Designing a minibinder against an Enterobacterales DUF433 domain-containing protein

The most distinctive residue of this site is a phenylalanine, its only aromatic side chain, held in a loop between a proline and a serine. Around it lies a mostly greasy surface built from strand and loop residues, with a few charged groups at one edge. The target is a DUF433 domain-containing protein from Enterobacterales, and the binder is a minibinder of 78 residues. Every statement about binding here comes from computed structure predictions, not from laboratory measurement.

Target sequence: MTPINKNIGEYDFTAEKRAGIITGTISGEFPDSDASLPLLPFSGTFVAPSVEEAINDITRQFPDIEPAIIDLLRDEMLRAGY

Starting binder sequence: NRPLTEEEREAVAYLKELFEEASDRALRRFGGNPAARRALRQLTEEVERAEGLPDALEEIIKILTRLHRLFQRLAAAQ

Computed backbone of the complex, before any changes:
Amino acid sequence: MTPINKNIGEYDFTAEKRAGIITGTISGEFPDSDASLPLLPFSGTFVAPSVEEAINDITRQFPDIEPAIIDLLRDEMLRAGY
Amino acid sequence: NRPLTEEEREAVAYLKELFEEASDRALRRFGGNPAARRALRQLTEEVERAEGLPDALEEIIKILTRLHRLFQRLAAAQ
């Protein structure tokens, strides 16, 4: 199975599918509501039995990730055959 | 109560590997916290009980997700 390790938007995204389980990480920095302040780092791990459930887990952990980026994450996993 | 397929058994085994790795990392970082140790022990017991269930795969995913959330909460409290 082809692992994913790339930047999508401003975020670092890793994923692999093994034994029917998708697992990976997403990390990056969220803009502060005050643009003059430092960005807020985040990192999270996800585990799921499908692309949709992985996206659900990512969205629950990090609701501030832009919907367009969520779409790109989904598309990347689907293109990899997940 | 049906037997697990070969694919489901492989998935459960992999999820247990992931759980053990994450639990070991949490113990190394937060093992001085008695509440963290208790929570990790409870999650381990839940994995062991779930392994015998027909929906073991779904249950262990939920338990591993709770471990990931516990890790995040402990890290944020430091």

The distinctive phenylalanine is target Phe42, flanked by Pro41 and Ser43, with Leu40 just before them. The strands of the site supply Glu16, Arg18, Ile21, Thr23, Thr45, Val47 and Ala48, and loops add Ala19, Gly20 and Pro49. The starting binder meets this surface with two helices. On helix 1, Ala11, Tyr14 and Leu15 all pack against target Ile21; Tyr14 also lies against Arg18 and Ala19 and hydrogen-bonds to Glu16, while Glu17 forms a salt bridge with Arg18. On helix 3, Ile61 packs on target Pro49, Leu64 on Val47, and His68 on Thr45 and Val47. Further along that helix, Arg69 pairs with target Asp57 but sits close to the like-charged Arg60, and Gln72 hydrogen-bonds to target Gln61. This starting design is the first reference, and each variant below is compared with the best design standing at that point.

The first variant is A11F, on helix 1 of the binder. It is predicted to bind far worse, and the reference stays as it is. In the reference, Ala11 is a small side chain resting on target Ile21. With phenylalanine there, the model no longer settles on a trustworthy placement of the binder, so there are no new contacts to read. A likely reason is size: a large ring is hard to fit where a single methyl group sat against the strand.

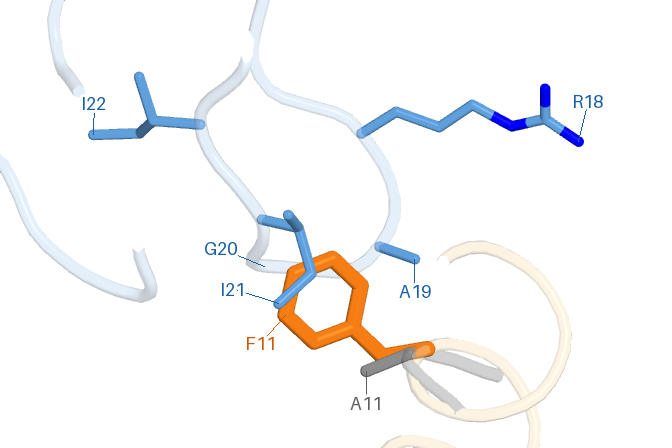
Close-up of A11F, with the old side chain in gray, the new one in orange and target residues including Arg18, Ala19 and Ile21 in blue, the variant laid onto the earlier design's pose. Each close-up shows one of several predicted models, with close polar atoms joined by dashes; the description keeps to bonds found in a majority of the models.

Next comes L15Y, one helical turn further along helix 1. Predicted affinity is much lower, and the swap is not kept. Leu15 is another of the residues that pack on target Ile21, a greasy side chain against a greasy side chain. The tyrosine variant gives no dependable pose, so its contacts cannot be compared. The swap makes the side chain bulkier and adds a polar hydroxyl, and either change could plausibly disturb this packing.

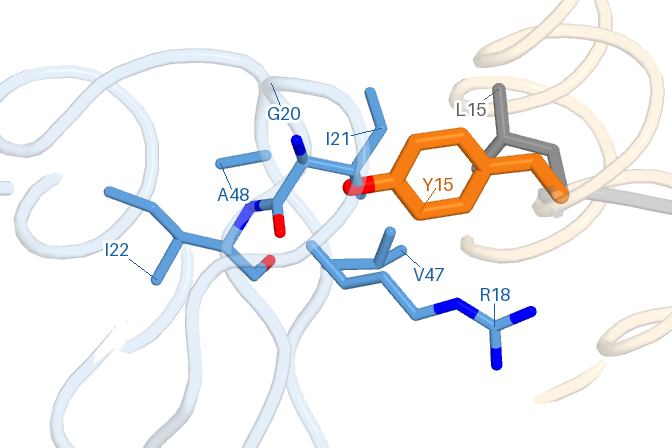
Close-up of L15Y near target Arg18, Ile21 and Val47, with the variant laid onto the earlier design's pose.

The next swap, I61W, moves to helix 3. It is predicted to impair binding severely, so the reference is unchanged. Ile61 packs on target Pro49 in the reference. Once tryptophan replaces it, the predicted complex loses its confident arrangement and that contact can no longer be assigned. Tryptophan is much larger than isoleucine, and the likeliest reading is that the space beside Pro49 does not accommodate the extra bulk.

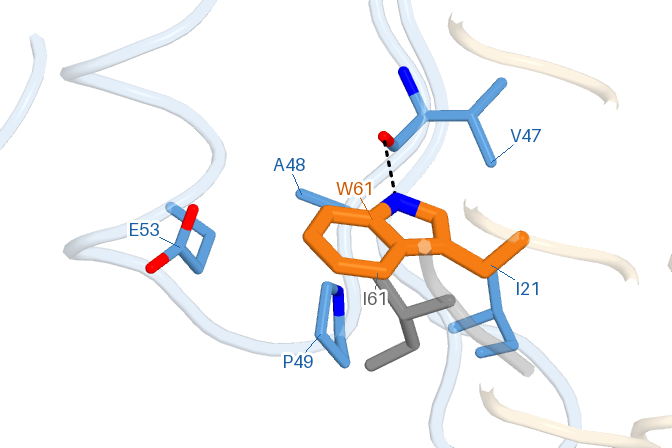
Close-up of I61W beside target Val47, Ala48 and Pro49.

H68Y, also on helix 3, replaces an imidazole ring with a phenol ring. This variant is predicted to bind better, and it becomes the new reference. His68 packs on target Thr45 and Val47; Tyr68 keeps both contacts and adds Phe42. Neighboring residues of the binder also engage the loop, with Phe71 now packing on target Pro41 and Phe42, and Gln72 on Leu40. The larger, less polar aromatic ring probably suits this surface better, since it can reach Phe42 while still covering the strand.

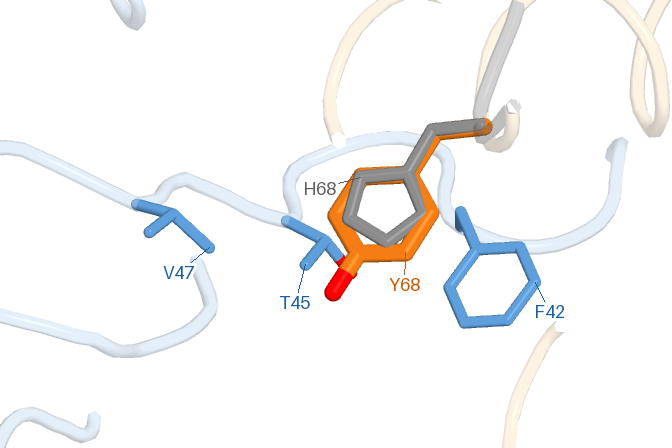
Close-up of H68Y against target Phe42, Thr45 and Val47, with the old binder laid onto the new pose.

With Tyr68 in place, the next variant returns to position 11 with A11I. Predicted affinity is far lower, and the reference keeps Ala11. The alanine still packs on target Ile21 before the swap, whereas the isoleucine variant yields no reliable pose. Isoleucine would seem a natural partner for another isoleucine, so greasiness alone is not enough here. As with phenylalanine at the same position, the added bulk is the probable difficulty.

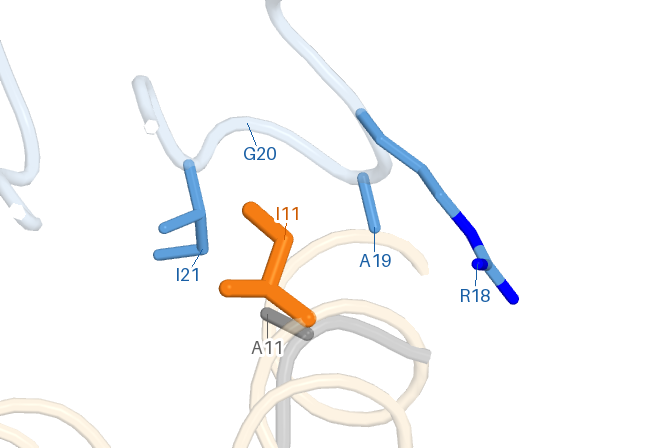
Close-up of A11I near target Arg18, Ala19 and Ile21, with the variant laid onto the earlier design's pose.

A11S tries a small polar side chain at the same place. It is predicted to improve binding, and Ser11 is carried forward alongside Tyr68. The serine keeps the packing on target Ile21 and gains a hydrogen bond to the backbone of target Ala19. Tyr14, a near neighbor on the binder, now packs on Ala19 as well. Serine is only slightly larger than alanine, so it likely fits the same tight space while giving the target backbone a polar partner.

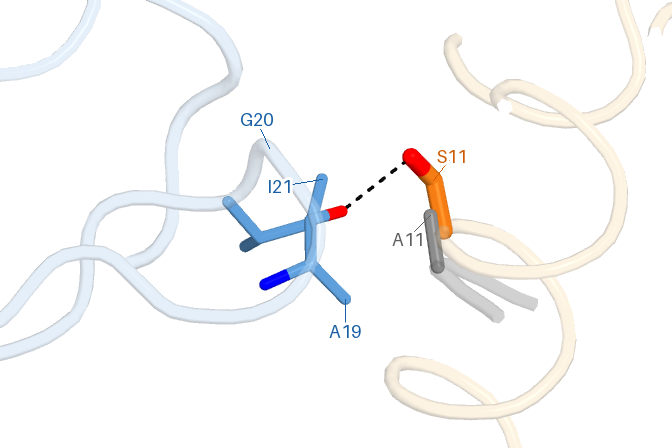
Close-up of A11S beside target Ala19, Gly20 and Ile21.

R25S, toward the far end of helix 1, leaves predicted affinity about the same, and the swap is not adopted. In the reference, Arg25 packs on target Phe42. Serine is too short to replace that contact and makes no lasting one of its own. The near-neutral result suggests that this contact contributes little to the prediction, perhaps because other binder residues already cover Phe42.

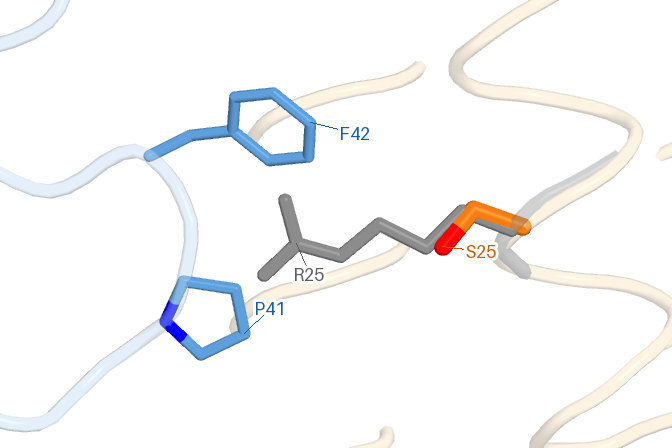
Close-up of R25S near target Pro41 and Phe42.

Y14W, at the heart of the helix 1 contact, exchanges one large aromatic residue for a larger one. It is predicted to bind far worse, and Tyr14 remains. Tyr14 packs on target Arg18, Ala19 and Ile21. Tryptophan keeps Arg18 and Ile21, loses Ala19, and reaches Glu16 and Thr23 instead. Elsewhere, the salt bridge between binder Glu17 and target Arg18 disappears, as do the contact of binder Leu57 with Ile21 and the hydrogen bond from Gln72 to the backbone of Pro41, while Arg69 gains a contact with target Gln61. The bigger side chain probably fits only at the expense of its surroundings, so touching more residues locally does not amount to a better interface.

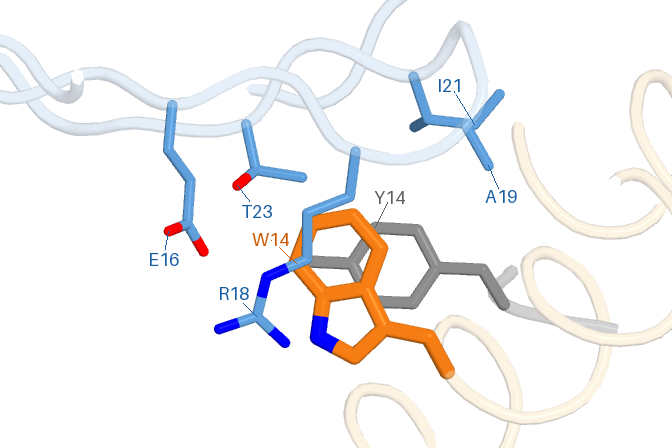
Close-up of Y14W against target Glu16, Arg18, Ala19, Ile21 and Thr23.

Y68H undoes the earlier change at position 68, this time with Ser11 present. The variant is predicted to bind much worse, so Tyr68 stays. Histidine still packs on target Thr45 and Val47 but no longer meets Phe42. The contacts of Arg25 with Phe42, Leu57 with Ile21 and Phe71 with Pro41 are lost too. In exchange, Arg69 pairs with target Asp57 and packs on Gln61, and Gln72 hydrogen-bonds to the backbone of Ser43. These polar gains do not offset the losses in the prediction, which again fits a preference for the larger, less polar ring next to Phe42.

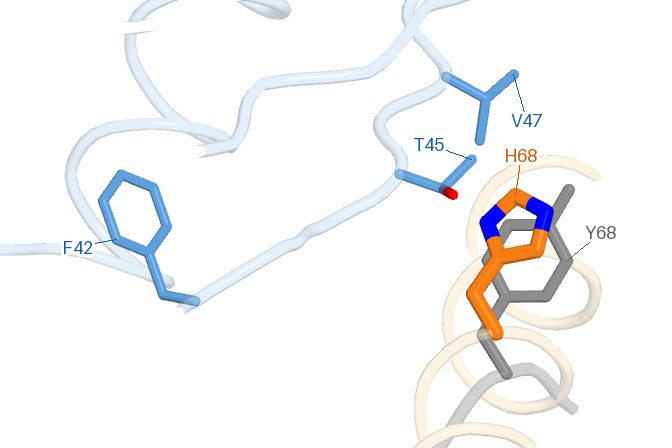
Close-up of Y68H near target Phe42, Thr45 and Val47.

Y14D puts a short, negatively charged side chain where Tyr14 sits. Predicted affinity is again far lower, and the reference is retained. Tyr14 packs on target Arg18, Ala19 and Ile21, and the aspartate variant has no pose firm enough to show what replaces those contacts. Arg18 might look like an inviting partner for a negative charge, but aspartate lacks the broad ring that covers Ala19 and Ile21, and that loss is the more likely influence.

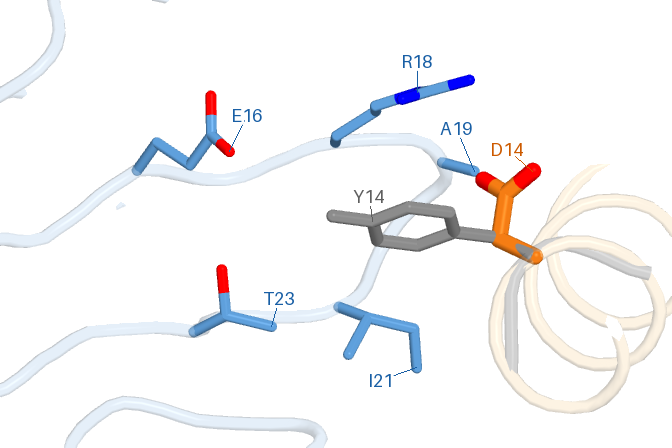
Close-up of Y14D near target Glu16, Arg18, Ala19, Ile21 and Thr23, with the variant laid onto the earlier design's pose.

F71W changes the helix 3 residue that faces the target loop. It is predicted to bind worse, and Phe71 is kept. Both the phenylalanine and the tryptophan pack on target Pro41 and Phe42, so the direct contacts look alike. The one recorded loss is Arg25 against Phe42, and removing that arginine side chain has little predicted effect by itself. The contacts therefore leave this result largely unexplained, though the greater bulk of tryptophan may strain the fit.

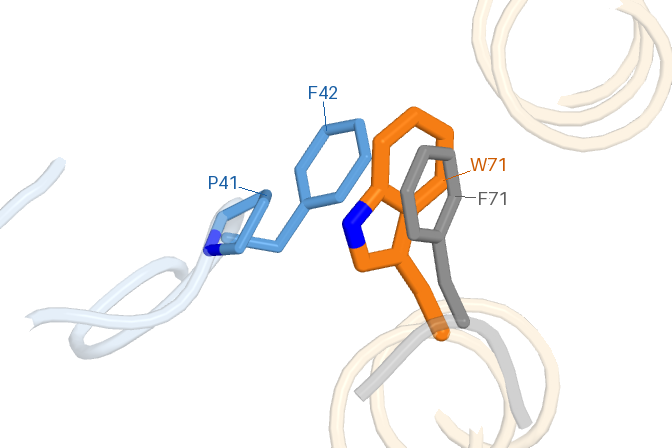
Close-up of F71W against target Pro41 and Phe42.

I61L is a subtle swap, since the two side chains have the same number of atoms and are equally greasy. Even so, predicted affinity is lower, and Ile61 stays. The isoleucine packs on target Ala48 and Pro49 in the current reference; leucine holds Pro49 but trades Ala48 for Val47. Arg69 gains a hydrogen bond to the backbone of Thr45, a salt bridge with Asp57 and packing on Gln61. Meanwhile Arg25 and Tyr68 both lose Phe42, and Leu57 loses Ile21. Size and polarity barely change, so the different branching of leucine is the plausible cause, with the loss of Tyr68 from Phe42 perhaps part of the cost.

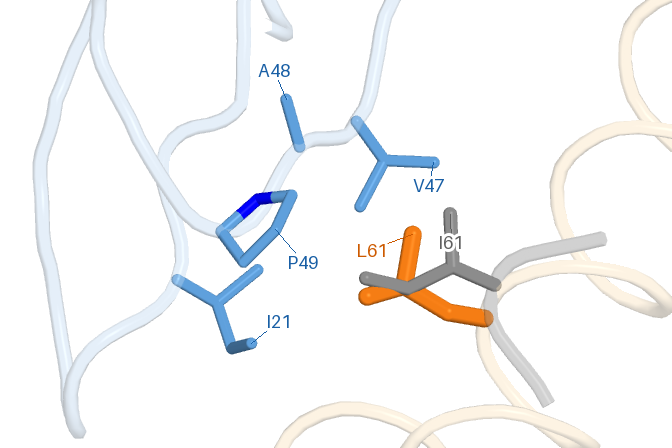
Close-up of I61L beside target Ile21, Val47, Ala48 and Pro49.

F71M replaces the aromatic ring with a flexible, greasy chain. Binding is predicted to be essentially unchanged, and the reference keeps Phe71. The methionine has no stable contact with the target, where Phe71 packs on Pro41 and Phe42. Arg25 and Tyr68 also come away from Phe42, and Leu57 from Ile21, while Arg69 gains packing on Gln61 and Gln72 hydrogen-bonds to the backbone of Ser43. Those new contacts may compensate, but the contact list alone does not explain why so many losses cost so little.

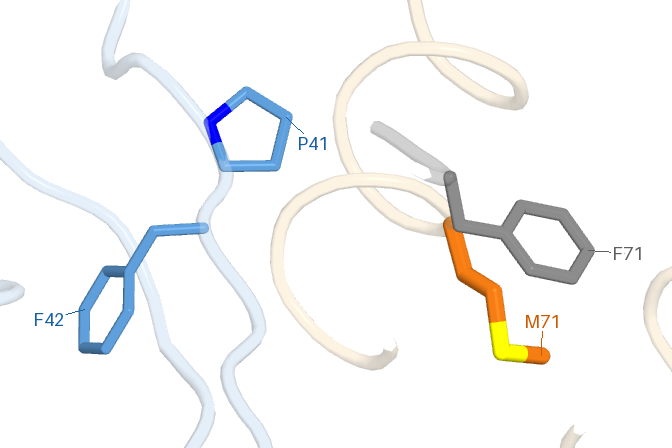
Close-up of F71M near target Pro41 and Phe42.

Y68V tests a small, greasy, non-aromatic side chain at position 68. It is predicted to impair binding badly, and Tyr68 remains in the reference. The tyrosine packs on target Phe42, Thr45 and Val47, whereas valine makes no steady contact with the target. The whole binder shifts in the model, and with it go the salt bridge from Glu17 to Arg18, the contact of Arg25 with Phe42 and that of Leu57 with Ile21. Valine is probably too small to fill the space the ring occupies, so greasiness without size appears insufficient.

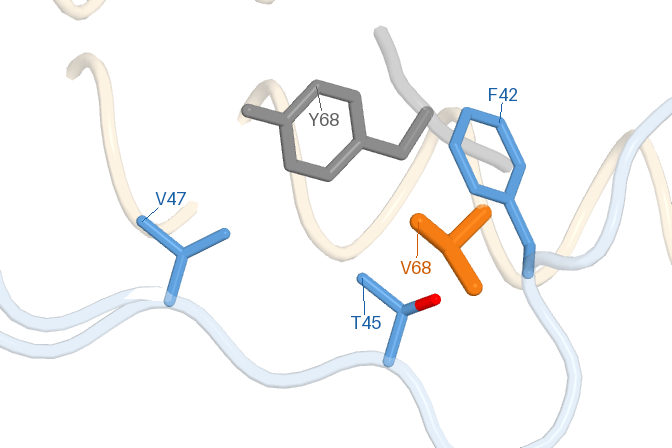
Close-up of Y68V near target Phe42, Thr45 and Val47.

L57I lies near the start of helix 3's contact surface. This variant is predicted to bind better, and Ile57 joins Ser11 and Tyr68 in the new reference. The contacts would not have suggested it: Leu57 packs on target Ile21 and Pro49, while Ile57 only grazes the same two residues. The gain is therefore unexplained by what the side chain touches. Leucine and isoleucine match in size and polarity, so any account based on shape remains tentative.

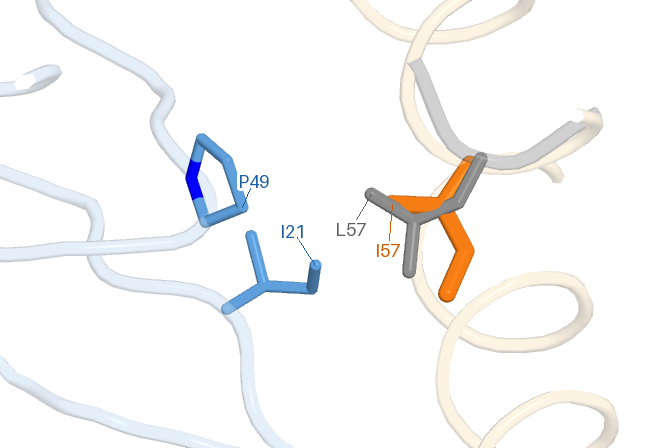
Close-up of L57I between target Ile21 and Pro49.

Q42E adds a negative charge on helix 2. Predicted affinity is about the same, and Gln42 is kept. Neither the glutamine nor the glutamate has a steady contact with the target, and no other contact is reported to change. The neutral result is what one would expect for a position away from the interface.

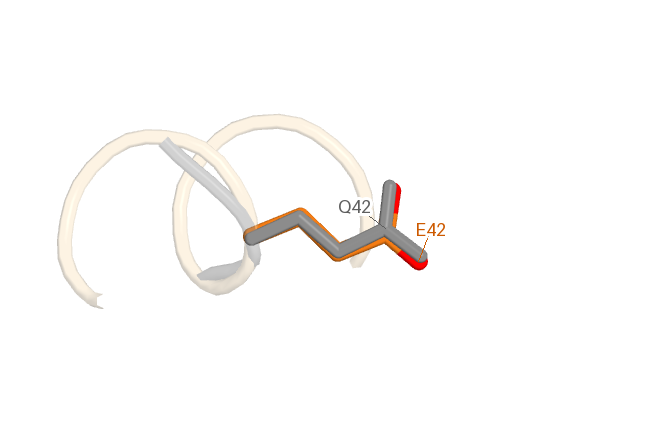
Close-up of Q42E on helix 2 of the binder, where no target residue is close enough to be drawn.

Y68N places a small polar side chain at position 68. It is predicted to bind far worse, and the reference is unchanged. Asparagine forms a hydrogen bond to target Thr45, but the packing on Phe42, Thr45 and Val47 is gone. Arg25 also leaves Phe42, Leu64 leaves Val47 and Phe71 leaves Pro41. One hydrogen bond appears to be a poor substitute for the broad aromatic surface of tyrosine on this mostly greasy patch.

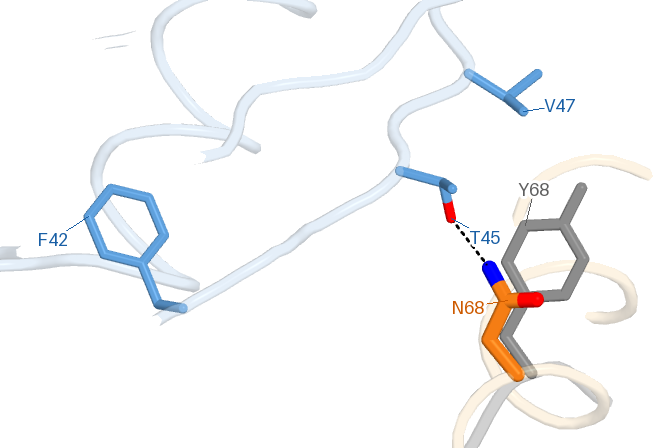
Close-up of Y68N near target Phe42, Thr45 and Val47.

Q72Y alters the helix 3 residue beside the target loop. The variant is predicted to bind worse, so Gln72 stays. Gln72 packs on target Leu40 and hydrogen-bonds to the backbone of Pro41. Tyrosine keeps Leu40 and adds Ser43, but the hydrogen bond is lost. That lost polar contact is the likely reason, and the extra packing does not make up for it.

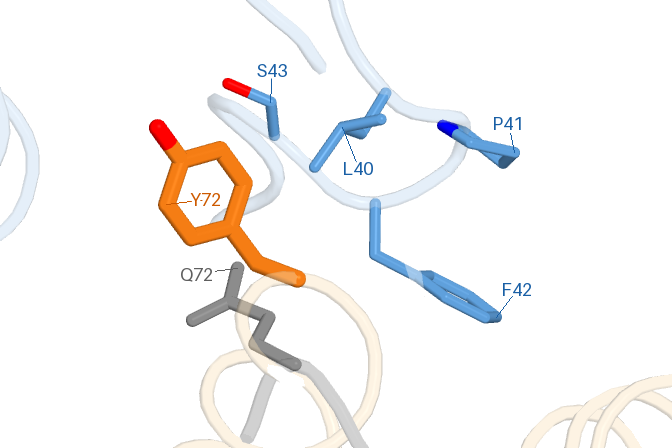
Close-up of Q72Y against target Leu40, Pro41, Phe42 and Ser43.

The best design overall is thus the starting binder with A11S + L57I + H68Y, and its predicted affinity is far higher than that of the start.

Final binder sequence: NRPLTEEERESVAYLKELFEEASDRALRRFGGNPAARRALRQLTEEVERAEGLPDAIEEIIKILTRLYRLFQRLAAAQ

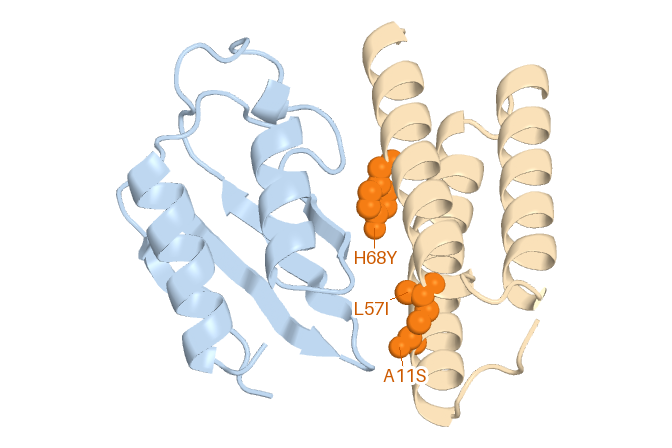
The whole final complex, with the target in pale blue, the binder in pale orange and the side chains that differ from the start shown as orange spheres.

What this target wants from a binder, as far as the predictions go, is a close-fitting greasy surface with a few well-placed polar contacts. On helix 1, position 11 favors a small side chain against target Ile21, and serine does better than alanine, probably by bonding to the backbone of Ala19; phenylalanine and isoleucine are both best avoided. Position 14 favors tyrosine over Arg18, Ala19 and Ile21, with neither a bulkier tryptophan nor a short, charged aspartate taking its place. Leucine is the safer choice at position 15, although only tyrosine is tested against it. Glu17 pairs with target Arg18 in the final model and is sensible to keep, though no variant changes it directly.

On helix 3, position 68 carries the clearest lesson. The predictions favor tyrosine, large and aromatic, across target Phe42, Thr45 and Val47; histidine, valine and asparagine all fall short. Position 61 favors isoleucine beside Val47, Ala48 and Pro49, over both leucine and tryptophan. Position 57 also favors isoleucine over leucine, for reasons the contacts do not show. Near the loop, position 72 favors glutamine, which pairs packing on Leu40 with a hydrogen bond to the backbone of Pro41. Position 71 tolerates phenylalanine or methionine but not tryptophan as well. Leu64 on Val47 and Ala75 on Pro41 complete the final interface, untested by any swap of their own.

Positions 25 and 42 look more forgiving, at least for the single swap tried at each. The main things to avoid are extra bulk where helix 1 meets Ile21 or helix 3 meets Pro49, and small or more polar replacements for the tyrosine at Phe42. A longer list of contacts is also a poor guide by itself: Y14W touches more residues at its own position and is predicted to bind far worse, while L57I touches its neighbors less firmly and is predicted to bind better.